The target was a general stress protein from Bacillales, or possibly one domain of it. Its site combined a hydrophobic patch, drawn from strands, loops and a helix, with a rim of polar and positively charged residues. The binder was a 78-residue helical miniprotein.

Target sequence: MQRIKTGEEWGKIVKQSKDQPILLLKFSMTCISSISALNEFKALNTNLLKYLVIVQMERDVSNSIEKELGVKHESPQFLILLNGKGIWQATHYKIKRTLLAEAIHAYVN

Starting binder sequence: SRAEANALADRLLTAFIRWRLAGQRARLEAQGASPAEIAARLQEAPTQGHTDGWTPEEYRRFRRLFPVLERLGFLLDN

Co-folded model of the target and the binder:
């Protein structure tokens, strides 16, 4: 799991999503449900690349995700990114490793 | 151990969040907000990754906390 810190890094990830699905978590330091979501995301067993945005620290990246993918900002918010598009999402306490694994299976295989 | 470090990081962040929410509650009470209005404002609605509504003290404590969380491996996979 890698943190996205800059718009340049975000741009590279969008480009990578043309070759494979990418997993993204928007995480908030102000929300206890974000701690649970992060733990579920960390425990998710997958070969896909996992990226994290800390919304308090990477506000510009968080804003770019909303604008470029056309998704309403939520926190916590899990996204599957493919071809520069957010093709699936889960928010708040729906971020459970079993549901995430089912979604990944549906879109990767 | 990694598990012990993660548990400590979770506890430290939880304490910061609870402290910040308690401060928000106290300020809303001082402004005369009703219990229902306070509950609505303290729901984890998307204030949502901004520090715009943080007090200077909240921001200072966060800046001190975050490097500790990083040293504990907070952002590392299991």
């Amino acid at each position: 799991m890698q943190r996205i810190k800059t718009g340049e890094e975000w741009g590279k990830i969008v480009k990578q999503s043309k070759d494979q699905p990418i997993l993204l978590l928007k995480f908030s330091m102000t929300c206890i449900s974000s701690i649970s979501a992060l733990n579920e995301f960390k425990a998710l067993n997958t070969n896909l690349l996992k990226y994290l945005v800390i919304v308090q620290m990477e506000r510009d990246v968080s804003n770019s995700i909303e604008k470029e993918l056309g998704v309403k900002h939520e926190s916590p918010q899990f996204l599957i990114l493919l071809n520069g598009k957010g093709i699936w999402q889960a928010t708040h306490y729906k971020i459970k490793r079993t549901l995430l694994a089912e979604a990944i299976h549906a879109y990767v295989n | 151990s990694r598990a012990e470090a993660n548990a400590l990081a979770d506890r430290l962040l939880t304490a910061f969040i609870r402290w910040r929410l308690a401060g928000q509650r106290a300020r809303l009470e001082a402004q005369g907000a009703s219990p229902a209005e306070i509950a609505a404002r303290l729901q984890e609605a998307p204030t949502q990754g901004h520090t715009d509504g943080w007090t200077p003290e909240e921001y200072r404590r966060f800046r001190r906390l975050f490097p500790v969380l990083e040293r504990l491996g907070f952002l590392l996979d299991n």

At the outset, the binder's first helix lay against target Met29, Ile32 and Ile35, its middle loop passed target Gln56 and Arg59, and its third helix and tail covered target Phe27, Leu38 and Ile54. All structures and effects on binding were computed, not measured. Each design was compared with the best one so far, called the working design.

Glutamate in place of Phe74, in the binder's tail, lowered predicted affinity. The phenylalanine had rested against target Phe27 and Leu38 while its backbone hydrogen-bonded to Lys42. The variant could not be placed reliably, but a charged group probably suited this oily surface poorly.

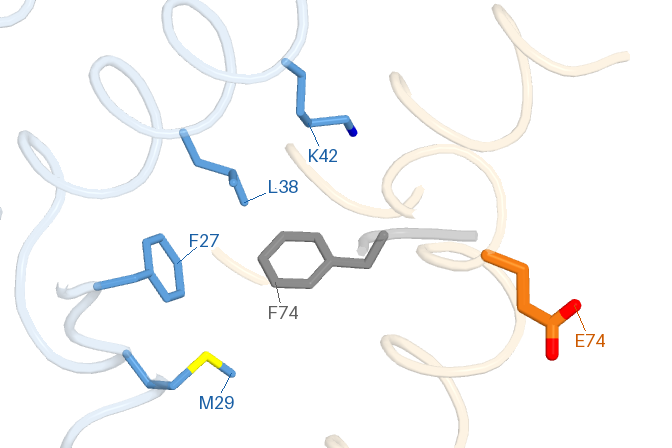
Glutamate (orange) in place of Phe74 (gray), overlaid on the earlier pose, with target Phe27, Met29, Leu38 and Lys42 in blue. The close-ups each come from a single predicted structure, whose polar contacts are dashed; some don't hold up in repeat predictions, and the text doesn't count them.

With phenylalanine in place of Leu13, in the first helix, computed binding went down. Leucine had nestled among target Phe27, Met29 and Ile35. The new binding arrangement was uncertain, so it could only be inferred that the rigid ring was too bulky for this space.

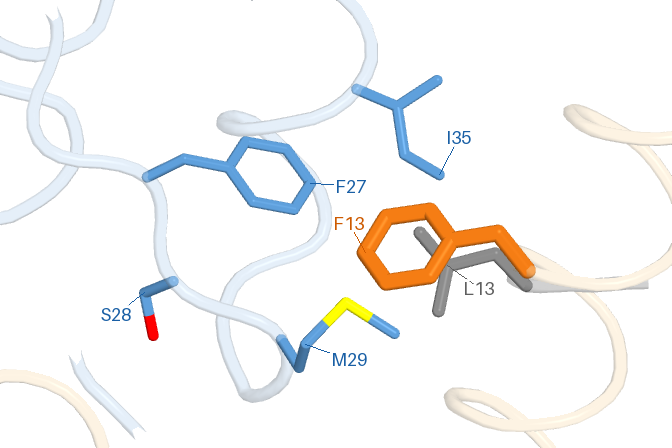
Phenylalanine in place of Leu13, with target Phe27, Met29 and Ile35.

Histidine in place of Phe66, in the third helix, made a poorer predicted binder. The original ring had touched target Arg3, Met29, Ile54 and Met57. No dependable structure emerged for the variant complex, though the smaller, more polar histidine plausibly matched these mostly nonpolar neighbours less well.

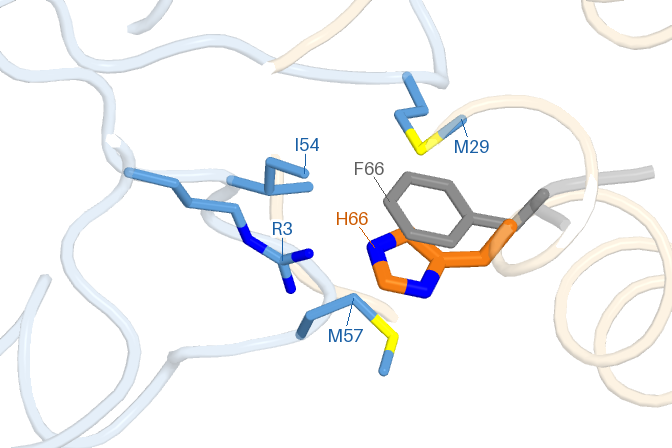
Histidine in place of Phe66, with target Arg3, Met29, Ile54 and Met57.

Phenylalanine in place of Leu75, in the tail, made the modelled interaction much stronger. Leucine had reached target Leu52 and Ile54; the ring kept both and extended to Phe27 and Leu38, apparently filling more of the hydrophobic patch. Binder Asn6 also gained a hydrogen bond to target Asn39. This became the working design.

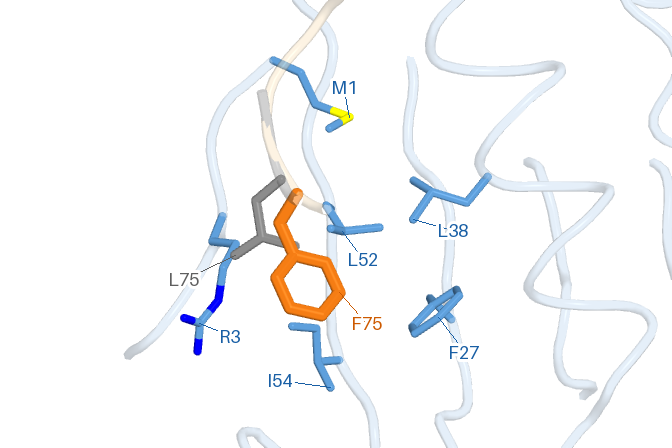
Phenylalanine in place of Leu75, with target Phe27, Leu38, Leu52 and Ile54.

Glutamine in place of His50, in the middle loop, raised predicted affinity. Histidine had leaned on target Arg59, which glutamine only grazed. Meanwhile, binder Glu44 gained contact with target Cys31 and hydrogen bonds to the backbone of Ile32 and Ser33, suggesting an indirect benefit from repositioning. The change was kept.

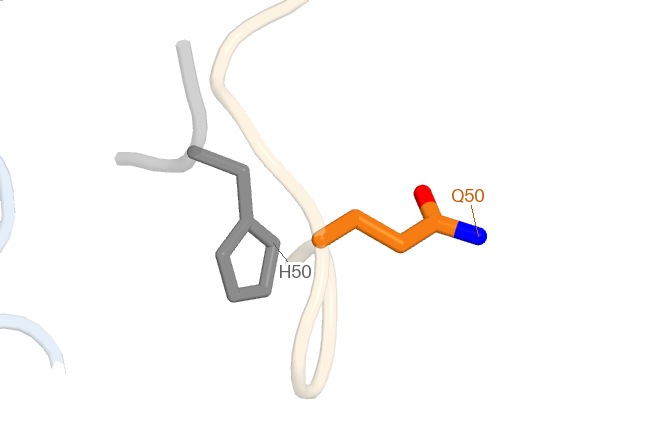
Glutamine in place of His50, with the earlier binder overlaid on the new pose.

Arginine in place of Glu70, in the third helix, sent computed binding sharply down. Glutamate had formed a salt bridge with target Arg3, whereas arginine brought two positive charges together. Trading attraction for repulsion was the likely cause, although binder Asp52 also lost its hold on target Gln56.

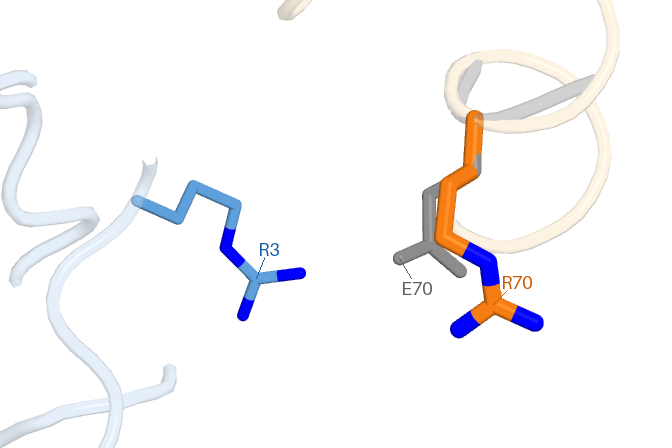
Arginine in place of Glu70, with target Arg3.

Valine in place of the newly adopted Gln50 weakened the modelled interaction. Valine restored contact with target Arg59, but binder Glu44 let go of target Cys31, Ile32 and Ser33. As with histidine, touching Arg59 from this position seemed worth less than the arrangement that accompanied glutamine, which stayed.

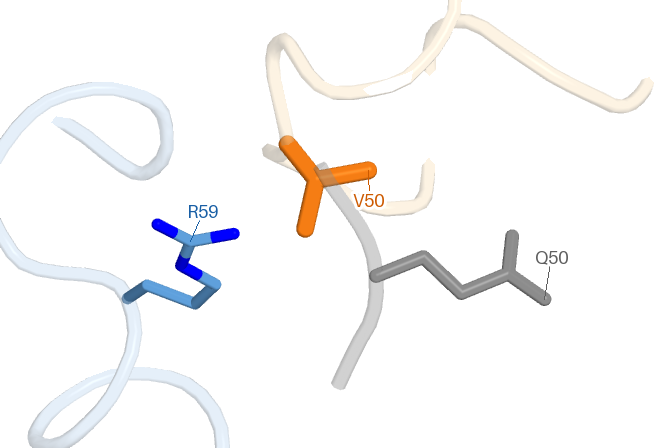
Valine in place of Gln50, with target Arg59 and the earlier binder overlaid on the new pose.

Glutamine in place of Pro46, in the second helix, together with glutamate in place of Leu76, in the tail, gave a better predicted binder. Proline had sat against target His73 and Glu74. Glutamine instead met target Thr30 and Cys31, hydrogen-bonding to Thr30 through its backbone and to the backbone of Ile32 through its side chain. Binder Ala45 and Thr47 gained backbone hydrogen bonds to target Thr30 and Ser75, respectively, while the contacts of binder Glu44 disappeared.

Removing proline frees a backbone NH and relaxes the chain, which may have let this segment settle differently. Binder residue 76 only skimmed target Met1 and Lys42 in either form, but neither change was tested alone, so neither could be given the credit. Both were carried forward.

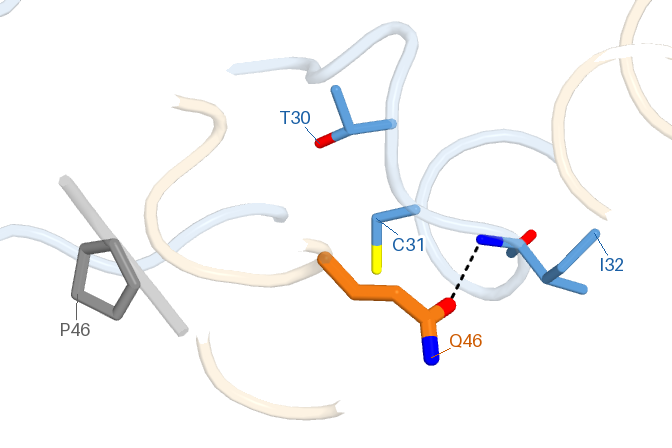
Glutamine in place of Pro46, with target Thr30, Cys31 and Ile32 and the earlier binder overlaid on the new pose.

Glutamate in place of Asn78 left predicted affinity about the same. This last binder residue went from marginal contact with target Lys42 to no lasting contact, as might be expected of a loosely held chain end. Asparagine was retained.

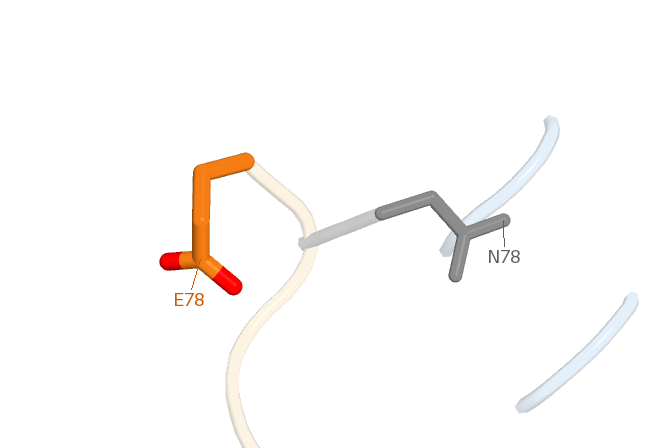
Glutamate in place of Asn78, with the earlier binder overlaid on the new pose.

With valine in place of Asp10 and glutamate in place of Leu12, both in the first helix, computed binding was essentially unchanged. Valine preserved aspartate's contact with target Ile35 but could not hydrogen-bond to Asn39, and binder residue 12 stayed off the interface. The bond may have been dispensable, or its loss offset. Neither change was kept.

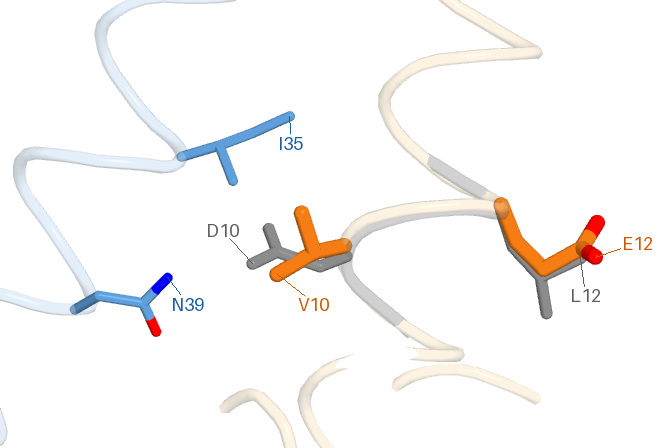
Valine in place of Asp10 and glutamate in place of Leu12, with target Ile35 and Asn39.

Serine in place of Thr51, in the middle loop, gave lower predicted affinity. In the working design, threonine lay against target Gln56, whereas serine only brushed Gln56 and Arg59. Binder Gln48 also lost a backbone hydrogen bond to target Arg59. Threonine's extra methyl group probably helped to seat the loop.

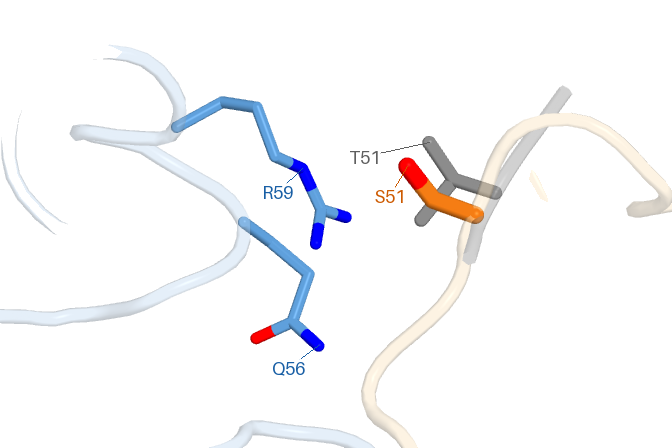
Serine in place of Thr51, with target Gln56 and Arg59.

Asparagine in place of Ile17, in the first helix, made a far poorer predicted binder. Isoleucine had spanned target Met29, Thr30, Cys31 and Ile32. Asparagine hydrogen-bonded to the Met29 backbone but stayed snug only against Thr30 and Ile32, and binder Ala45 and Gln46 lost their backbone bonds to target Thr30. The new polar bond apparently could not repay the loss of hydrophobic cover.

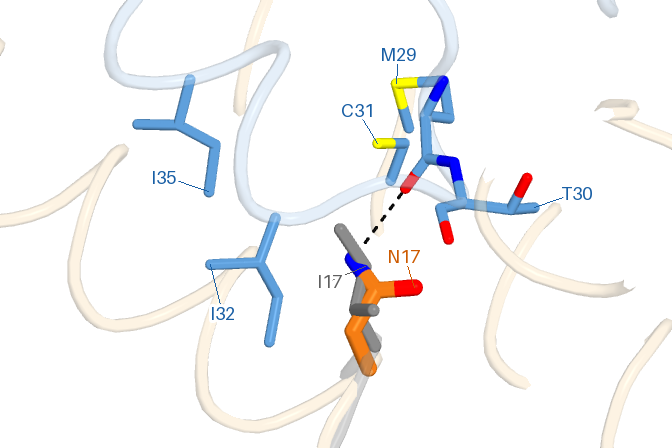
Asparagine in place of Ile17, with target Met29, Thr30, Cys31 and Ile32.

Tyrosine in place of Leu13, combined with lysine in place of Ala45 in the second helix, made the modelled interaction much weaker. Tyrosine kept leucine's neighbours and added hydrogen bonds to the backbone of target Ser28 and Cys31. However, binder Asn6 and Asp10 lost their bonds to the target helix, and lysine lacked alanine's backbone bond to target Thr30. A ring at position 13 may have displaced the first helix, consistent with the earlier phenylalanine, but the effects of the two changes could not be separated.

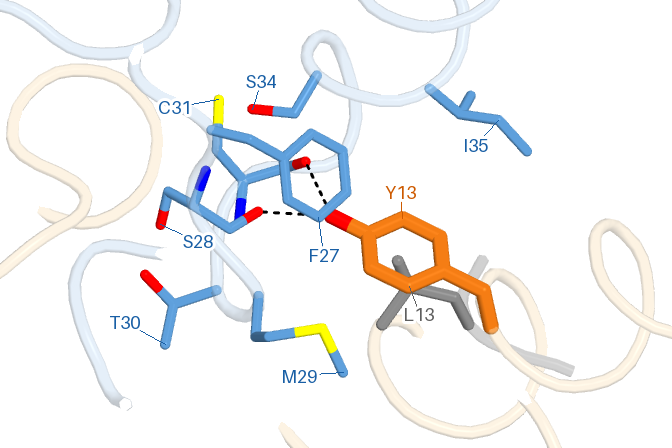
Tyrosine in place of Leu13, with target Phe27, Ser28, Met29, Cys31 and Ile35.

With threonine in place of Trp54, in the middle loop, computed binding fell steeply. Tryptophan had pressed against target Thr30, which the smaller side chain scarcely reached. Binder Ala45 and Gln46 also lost their contacts with Thr30, so the large ring may have braced the neighbouring segment. New contacts elsewhere, including binder Arg63 with target Met57, did not compensate.

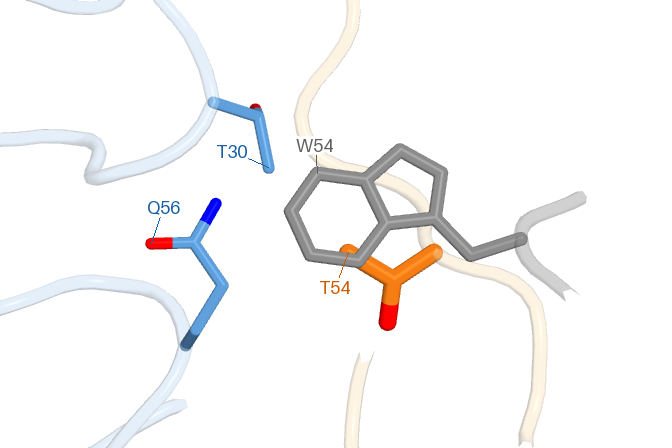
Threonine in place of Trp54, with target Thr30 and Gln56 and the earlier binder overlaid on the new pose.

Phenylalanine in place of Arg20, in the first helix, gave higher predicted affinity. Arginine had made no persistent contact, whereas the ring settled on target Thr30, probably extending the nonpolar cover over that loop. Binder Ile17 and Trp54 regained contact with target Ile35 and Gln56, respectively, and the backbone bond of binder Gln46 moved from target Thr30 to Ser28. The change joined the working design.

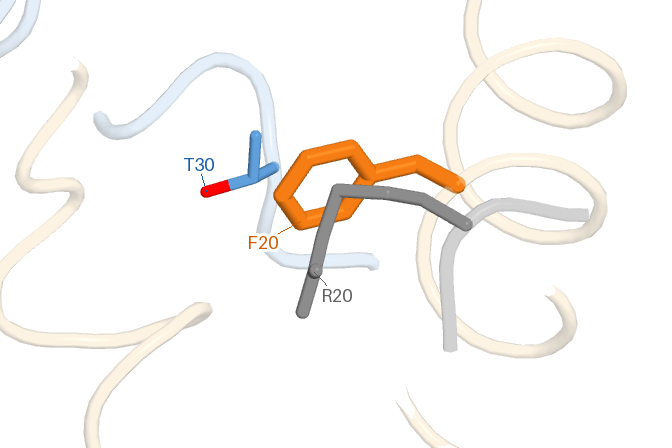
Phenylalanine in place of Arg20, with target Thr30.

Glutamate in place of Asp77, in the tail, left the modelled interaction about as strong as before. Both acids touched target Met1, hydrogen-bonded to its backbone and formed a salt bridge with Lys50. The longer side chain also lay along Lys50, without evident benefit, and aspartate stayed.

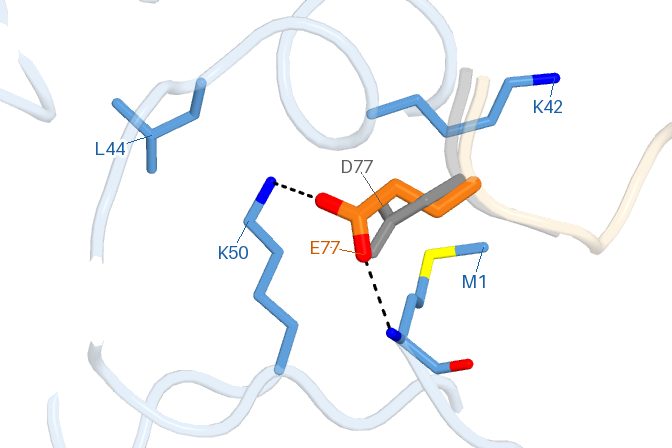
Glutamate in place of Asp77, with target Met1, Lys42, Leu44 and Lys50.

The best design overall thus carried Phe20, Gln46, Gln50, Phe75 and Glu76. It was a far better predicted binder than the start, and its interface was modelled with confidence.

Final binder sequence: SRAEANALADRLLTAFIRWFLAGQRARLEAQGASPAEIAARLQEAQTQGQTDGWTPEEYRRFRRLFPVLERLGFFEDN

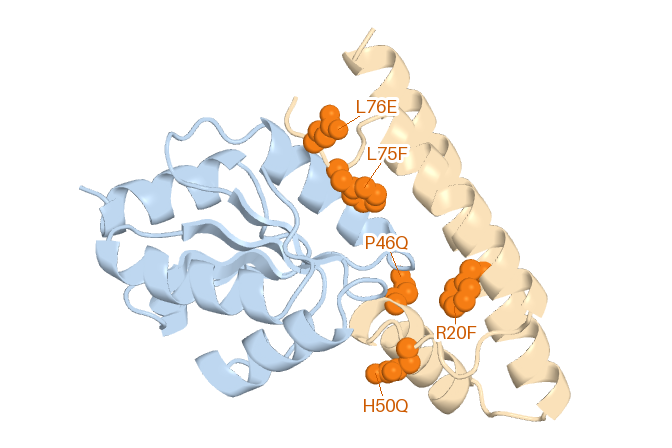
The final complex, with the target pale blue, the binder pale orange and the side chains that differ from the start as orange spheres.

Taken together, the predictions favored a closely fitted hydrophobic core. Binder positions 66, 74 and 75 did best with phenylalanine over the patch around target Phe27, Met29, Leu38 and Ile54, while positions 13 and 17 preferred branched aliphatic side chains. Large aromatic residues at binder positions 20 and 54 suited target Thr30. At the rim, the predictions favored an acid at binder position 70 facing target Arg3, glutamine at 50, threonine at 51, and Gln46 and Glu76 as a pair; either acid served at 77. They disfavored polar replacements in the core, rings at 13, smaller side chains at 51 and 54, and positive charge beside target Arg3. New hydrogen bonds did not rescue predicted affinity where the core's fit was disturbed.